Scientist: The target is the ribonuclease P protein component from Candidatus Nealsonbacteria: MPKENRLSKEKDFERVFAGGKSFKEKKIVLKKAENNLDFSRFGFIVGKRVSLKAVERNRIKRKMRESAKTNNLKKGYDAVVIALPGIKEDEIENDMRMLFKKSRMFKNEENINSSN

The starting nanobody, numbered sequentially along its chain: QVQLVESGGGLVQSGDSLRLSCTASGRIASLLDMGWYRQAPGKRRELVADIIAVEYINYADSVKGRFTISRDNTKDTVYLQMNSLKPEDTAVYYCNAIALRTQEEYWGKGTQVTVSS

Predicted complex (target, then binder):
């Protein structure tokens, strides 16, 4: 994921977390809010309730980040994507795709079909 | 650092209600999760209820329908309304929170709840 598409500042995480619209697919939550930028930014959270092992948390985070193909996603949004306890690593790609569909983060329906 | 301060514990009779509260203080980044655990004498600490990602509520089976968790994000406070208390609910109740960004876990010192028959 390009650096410009990474949500990094604590105040931006807090703004999206507190005020963003929520969507859920199985064990993944997405909160999104409009930004005033010509691109979207994504932050990924995998908490200790998901795993006590940092290696496992980092692996899950990478899988979620890799599933966010920003070329296919709308611009102008900040999103925080949160893993919940019980997340299944082999389902992350499909669950992320469904989550972006539910949250209307895909640029259009043709992009959704072509990425299948 | 974040400190969690519990209040509302005490000695009550079977069938009574109690309301626990827990307030986070200190230099707080947003809290991802807040919840309540309990530990009875001779037992492991167990989850009672939590609110995950601000809005996803879970309860232990033993307290469903009797306990209600709620959260006031403007005060970084979580509440546990405990109705129809039973002697089996006797335990030290601990507040728990997890920071959004750092994932640091915080525990309160606990508050005693004692339910007499």
């Amino acid at each position: 994921m390009p650096k410009e598409n990474r949500l990094s500042k604590e105040k931006d995480f807090e703004r999206v977390f507190a005020g963003g619209k929520s969507f859920k697919e199985k064990k993944i939550v997405l909160k999104k809010a409009e930004n005033n930028l010509d691109f979207s930014r994504f932050g990924f959270i995998v908490g200790k309730r998901v795993s006590l092992k940092a290696v496992e948390r980092n692996r899950i985070k990478r899988k979620m980040r890799e599933s966010a193909k920003t070329n296919n996603l709308k611009k102008g949004y900040d999103a925080v994507v949160i893993a919940l306890p019980g997340i299944k690593e082999d389902e992350i790609e499909n669950d992320m795709r469904m989550l972006f569909k539910k949250s209307r983060m895909f640029k259009n329906e043709e992009n959704i079909n072509s990425s299948n | 650092q974040v400190q969690l301060v519990e209040s509302g514990g005490g000695l009550v009779q079977s069938g009574d209600s109690l309301r626990l509260s827990c307030t986070a203080s200190g230099r707080i980044a947003s809290l991802l999760d807040m919840g309540w655990y309990r530990q009875a004498p001779g037992k492991r600490r167990e989850l009672v209820a939590d609110i995950i990602a601000v809005e996803y509520i879970n309860y232990a089976d033993s307290v469903k329908g009797r306990f209600t968790i709620s959260r006031d994000n403007t005060k970084d406070t979580v509440y546990l309304q405990m109705n129809s208390l039973k002697p089996e609910d006797t335990a030290v109740y601990y507040c728990n929170a997890i920071a959004l960004r750092t994932q640091e876990e915080y525990w309160g010192k606990g508050t005693q709840v004692t339910v007499s028959s």

Colleague: None of these binders has been made or assayed, so all structures and outcomes are computed predictions.

Scientist: The first round combines p.Ser30Gln and p.Met34Glu in CDR1 with p.Asp50Gln in CDR2. Binder Ser30 touches target Glu14, Met34 has no steady partner, and Asp50 forms a salt bridge with target Arg49. What happens?

Colleague: The set is predicted to be neutral and is not kept. Gln30 also reaches target Phe17, Glu34 finds no partner, and Gln50 only grazes Arg49. Gains and losses may cancel.

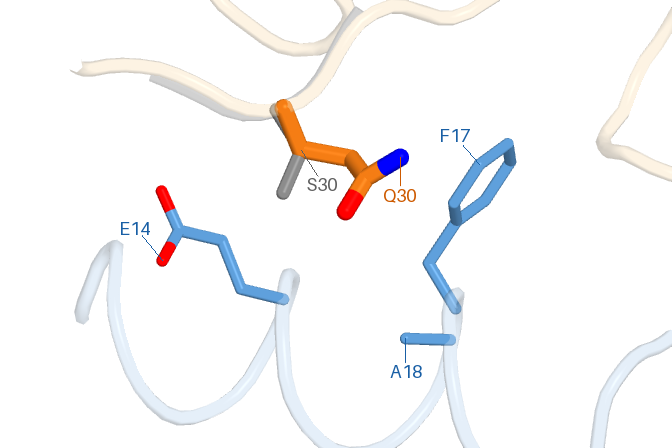
The p.Ser30Gln site with target Glu14, Phe17 and Ala18, showing the old side chain in gray, the new in orange and target residues in blue. These views use one predicted model apiece and draw its polar contacts as dashes; the discussion ignores those that don't recur across predictions.

Scientist: What about p.Tyr56Phe in CDR2, where the tyrosine rests against target Lys24 and Val29?

Colleague: The predicted effect is negligible, so tyrosine stays. Phenylalanine keeps both contacts and adds target Leu84, suggesting that the hydroxyl is dispensable in this parent.

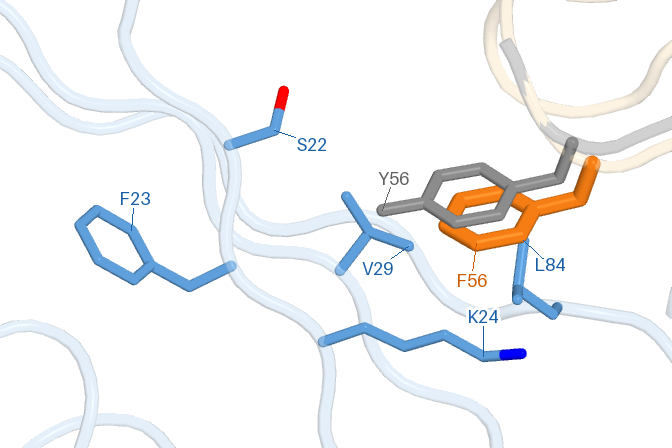
The p.Tyr56Phe site with target Lys24, Val29 and Leu84.

Scientist: In CDR3, Leu100 lies against target Phe13, Phe17 and Ile45. How does p.Leu100Ile fare?

Colleague: It matches the parent in silico and is not adopted. Isoleucine loses Phe13 but keeps Phe17 and Ile45, probably enough to cover this hydrophobic patch.

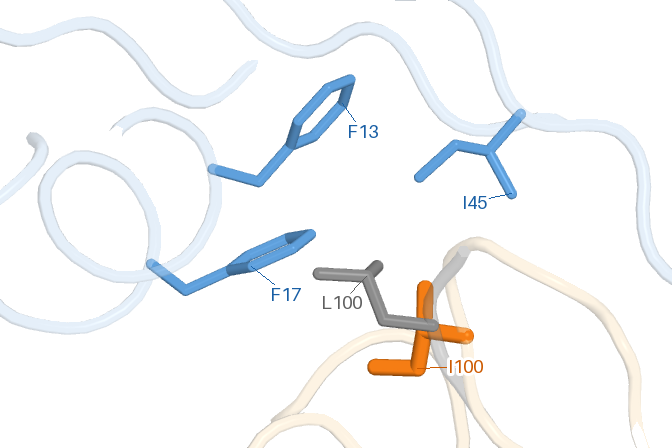
The p.Leu100Ile site with target Phe13, Phe17 and Ile45.

Scientist: And p.Gly35Phe in CDR1, where glycine makes no lasting target contact?

Colleague: It is predicted to be neutral, and glycine remains. The ring meets target Arg49, but binder Asp33 loses its salt bridge to that arginine, perhaps an even trade.

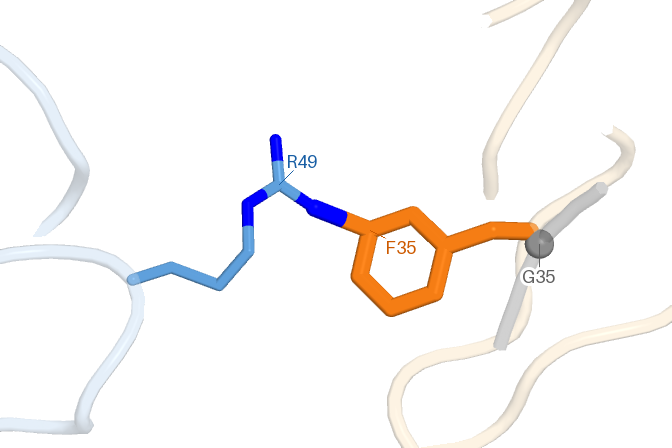
The p.Gly35Phe site with target Arg49.

Scientist: What does p.Ser30Thr do to the serine's contact with target Glu14?

Colleague: There is no appreciable predicted change, so the parent stands. Threonine touches the same glutamate, and its extra methyl finds no new partner.

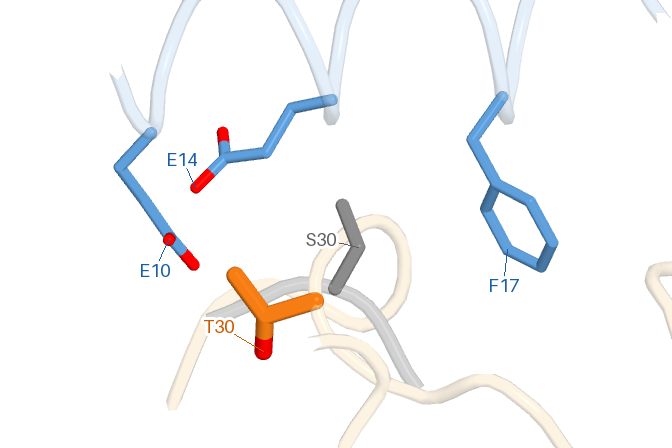
The p.Ser30Thr site with target Glu10, Glu14 and Phe17.

Scientist: Next is p.Leu100Lys, replacing the leucine against target Phe13, Phe17 and Ile45.

Colleague: That is predicted to diminish binding and is dropped. Lysine retains only Phe17, and its charge likely suits this nonpolar surface poorly.

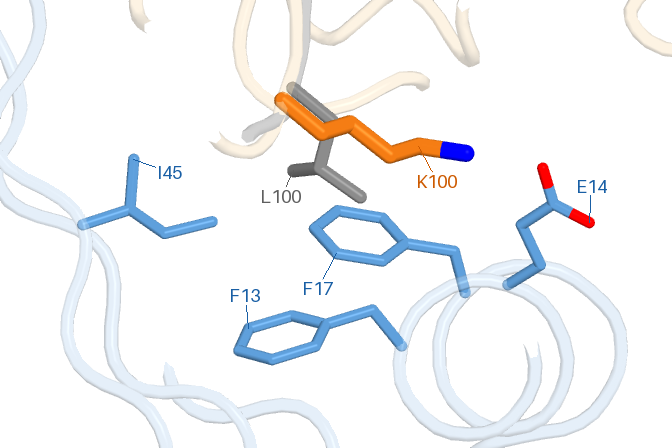
The p.Leu100Lys site with target Phe13, Phe17 and Ile45.

Scientist: Gln103 in CDR3 touches target Gly47 and hydrogen-bonds to the backbone of target Lys48. What follows from p.Gln103Trp?

Colleague: A large predicted loss, so glutamine stays. The complex cannot be modelled reliably, leaving no contacts to interpret. The bulky ring may not fit beside that target loop.

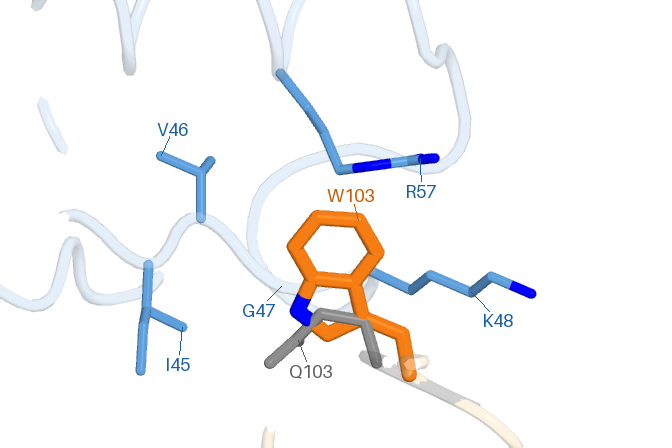
The p.Gln103Trp site with target Val46, Gly47 and Lys48.

Scientist: Ile98, also in CDR3, leans on target Arg49. How about p.Ile98Val?

Colleague: It is predicted to be neutral and is set aside. Valine hardly reaches Arg49, which suggests that this hydrophobic contact contributes little.

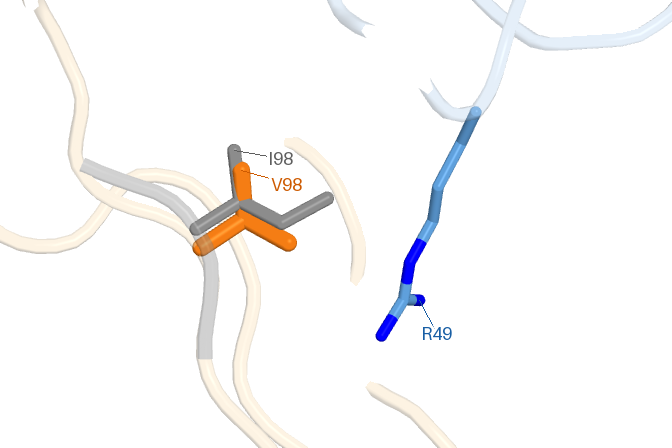
The p.Ile98Val site with target Arg49.

Scientist: And p.Ile98Glu, replacing that same isoleucine beside target Arg49?

Colleague: The predicted effect is strongly positive, making this the new parent. Glutamate lies against target Gly47 and Lys48 and hydrogen-bonds to the Lys48 backbone, while binder Gln103 gives up its own bond there. The backbone of binder Ala53 also gains a hydrogen bond to target Lys31. An acid plausibly suits this basic loop, although no salt bridge from Glu98 appears.

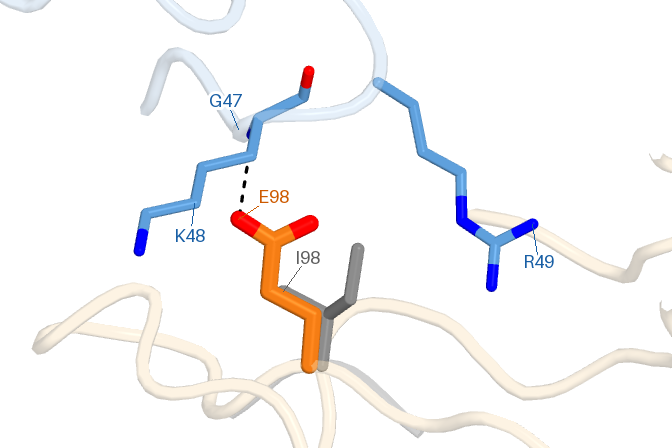
The p.Ile98Glu site with target Gly47, Lys48 and Arg49.

Scientist: In this parent, Ser30 still touches target Glu14. What does p.Ser30Ile give?

Colleague: It performs like the parent in silico and is not kept. Isoleucine spreads over target Glu10, Phe13, Glu14 and Phe17, so extra contact alone need not help.

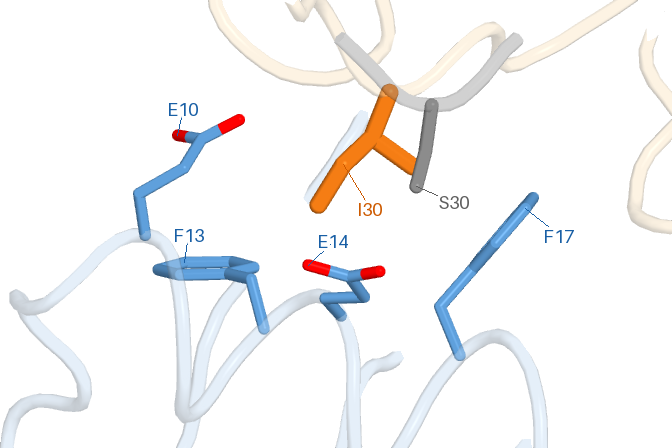
The p.Ser30Ile site with target Glu10, Phe13, Glu14 and Phe17.

Scientist: Ile52 in CDR2 sits against target Leu84 and Pro85. What about p.Ile52Ala?

Colleague: The mutation is predicted to be deleterious and is discarded. Alanine holds neither contact, presumably being too short, and binder Leu32 slips off target Ile45 and Ile82.

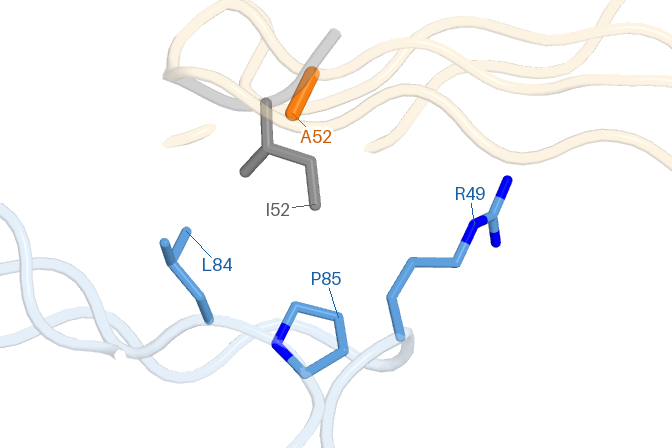
The p.Ile52Ala site with target Arg49, Leu84 and Pro85.

Scientist: How does p.Ile52Thr do in place of that isoleucine on target Leu84 and Pro85?

Colleague: It underperforms badly in silico, so isoleucine stays. Threonine also has no stable target contact, and binder Ala53 loses its bond to target Lys31. Both results suggest that this spot needs nonpolar bulk.

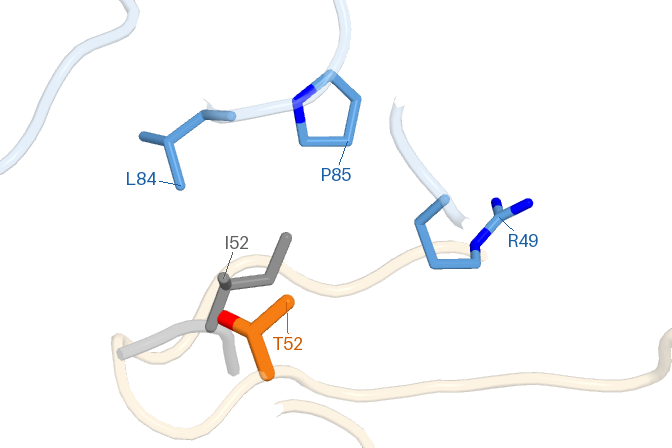
The p.Ile52Thr site with target Arg49, Leu84 and Pro85.

Scientist: Leu32 in CDR1 contacts target Ile45 and Ile82. What is the outcome of p.Leu32Asn?

Colleague: It is predicted to boost binding and joins the parent. Asparagine merely brushes target Phe17, Ile45 and Ile82, while binder Ser30 gains Phe17 and binder Tyr56 gains target Leu84. Some CDR3 contacts disappear, however, and the contacts offer no clear explanation.

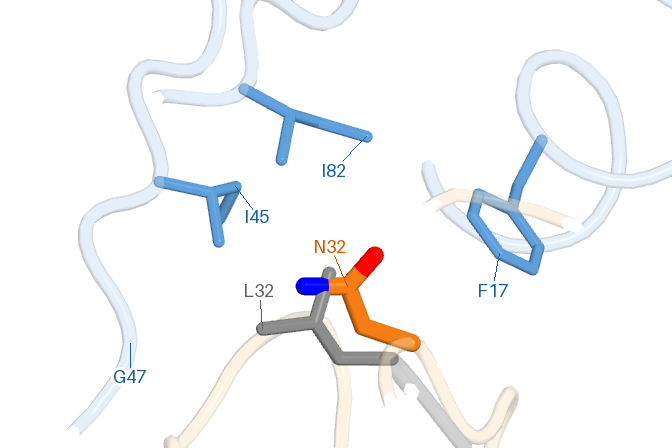
The p.Leu32Asn site with target Phe17, Ile45 and Ile82.

Scientist: Binder Ser30 now touches target Glu14 and Phe17. How does p.Ser30Ile fare here?

Colleague: This time the predicted effect is negative, and serine remains. Isoleucine covers the same target residues as before and adds a backbone hydrogen bond to target Glu10. That does not explain the loss, but the effect appears to depend on the parent.

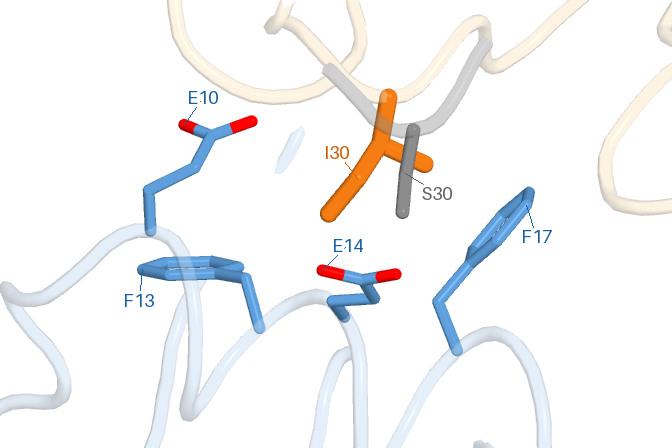
The p.Ser30Ile site with target Glu10, Phe13, Glu14 and Phe17.

Scientist: Ala53 in CDR2 nestles against target Val29 and Ile82, with its backbone bonded to target Lys31. What about p.Ala53Val?

Colleague: It is predicted to diminish binding sharply and is rejected. Valine keeps only Ile82. Its branched side chain may push the backbone away from Lys31.

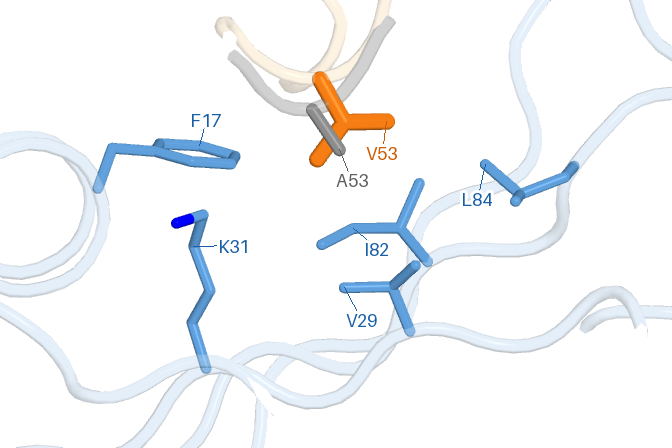
The p.Ala53Val site with target Val29, Lys31 and Ile82.

Scientist: The next round combines p.Ser30Arg, p.Asn32Leu and, in CDR2, p.Val54Leu. Binder Ser30 touches target Glu14 and Phe17, Asn32 skims target Phe17, Ile45 and Ile82, and Val54 rests on Phe17.

Colleague: Together they give a large predicted loss, and the parent stands. Arg30 keeps Glu14, loses Phe17 and bonds through its backbone to target Glu10. Leu32 settles onto the residues asparagine skimmed, Leu54 keeps Phe17, and binder Ala53 loses its bond to target Lys31. Undoing p.Leu32Asn may contribute, but the mutations cannot be separated.

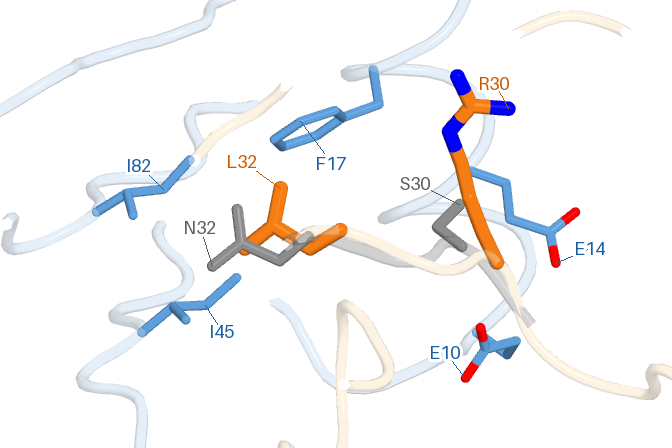
The p.Ser30Arg and p.Asn32Leu sites with target Glu10, Glu14, Phe17, Ile45 and Ile82.

Scientist: What does p.Leu100Lys do in this parent, where the leucine contacts target Phe13, Phe17, Ile45 and Ile82?

Colleague: It is predicted to be strongly deleterious, so leucine stays. Lysine keeps only Ile45, and the bond from binder Ala53 to target Lys31 vanishes. Again, charge seems ill suited to this patch.

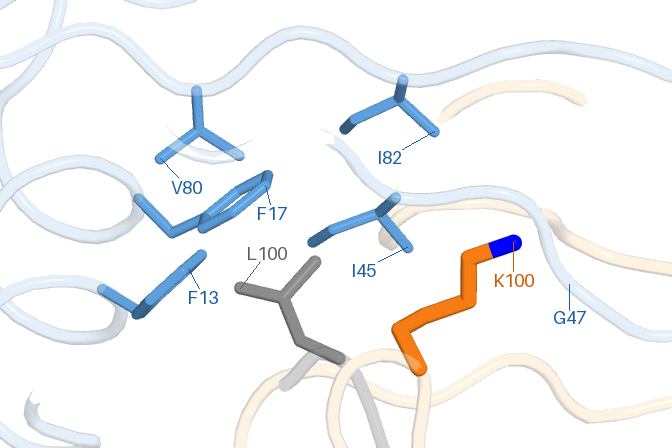
The p.Leu100Lys site with target Phe13, Phe17, Ile45 and Ile82.

Scientist: Now take p.Asp33Ala in CDR1 with p.Val54Leu and p.Asn58Arg in CDR2. Binder Asp33 and Asn58 only graze target Arg49, and Val54 rests on target Phe17.

Colleague: The combination outperforms the parent in silico and replaces it. Ala33 lies against Arg49, Leu54 keeps Phe17, and Arg58 reaches target Pro85, though its charge comes close to Arg49. Binder Glu55 gains contact with target Val29 and a salt bridge to target Lys31. A closer CDR2 fit may outweigh the repulsion, but no single mutation can take the credit.

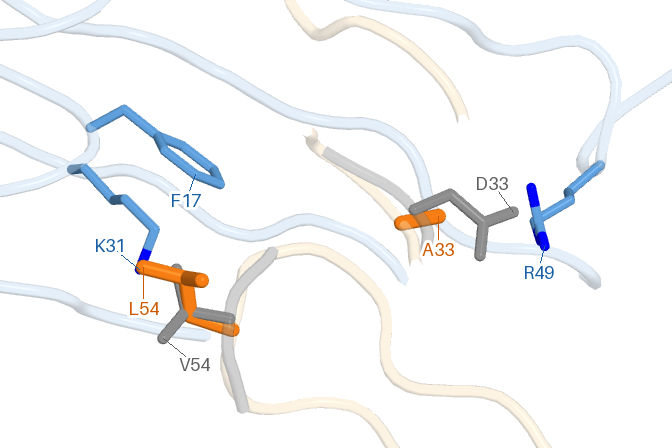
The p.Val54Leu and p.Asp33Ala sites with target Phe17, Lys31 and Arg49.

Scientist: And p.Ala53Gln, at the alanine that touches target Val29 and Ile82 and bonds to target Lys31?

Colleague: The predicted effect is strongly negative, so alanine is retained. Glutamine touches target Phe17 and Ile82 but loses Val29 and the backbone bond, and binder Glu55 loses its salt bridge to Lys31. Like valine, it probably takes up too much room.

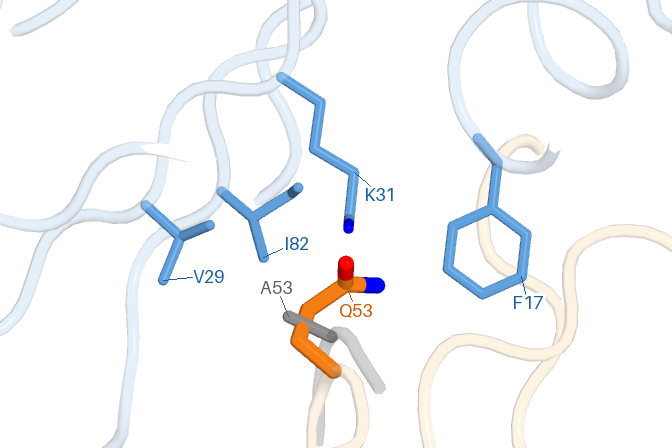
The p.Ala53Gln site with target Phe17, Val29, Lys31 and Ile82.

Scientist: Which design comes out best overall?

Colleague: The one carrying p.Leu32Asn, p.Asp33Ala, p.Val54Leu, p.Asn58Arg and p.Ile98Glu. It far outperforms the starting nanobody in silico, with a confidently modelled interface.

Its sequence is: QVQLVESGGGLVQSGDSLRLSCTASGRIASLNAMGWYRQAPGKRRELVADIIALEYIRYADSVKGRFTISRDNTKDTVYLQMNSLKPEDTAVYYCNAEALRTQEEYWGKGTQVTVSS

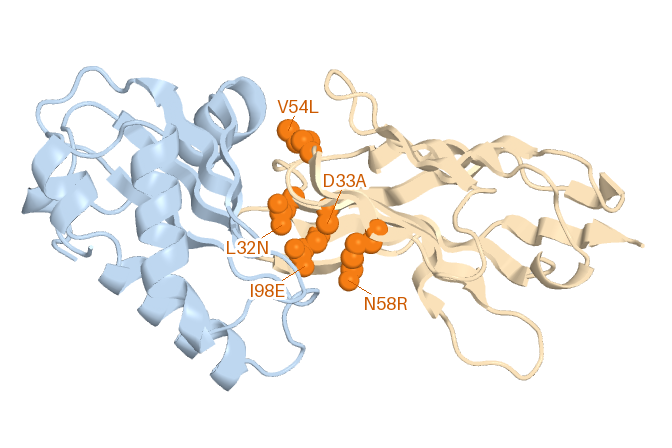
The whole final complex, with the target in pale blue, the binder in pale orange and side chains that differ from the start as orange spheres.

Scientist: So what does this target want from a binder?

Colleague: The predictions favor nonpolar side chains at two anchors: binder Leu100 on target Phe13, Phe17 and Ile45, and binder Ile52 on target Leu84 and Pro85. Between these patches they favor a small residue, binder Ala53, against target Val29 and Ile82, with its backbone bonded to target Lys31. Binder Leu54 and Tyr56 extend this surface, and Glu55 pairs with Lys31.

At the target's basic loop, they favor glutamate at binder position 98, bonded to the Lys48 backbone, while binder Asp50 and Asn96 hold target Arg49. Asparagine is preferred to leucine at binder position 32, for unclear reasons.

They argue against lysine at binder position 100, smaller residues at 52, larger ones at 53 and tryptophan at 103. Enlarging binder Ser30 brings no predicted gain, even when it touches more of the target.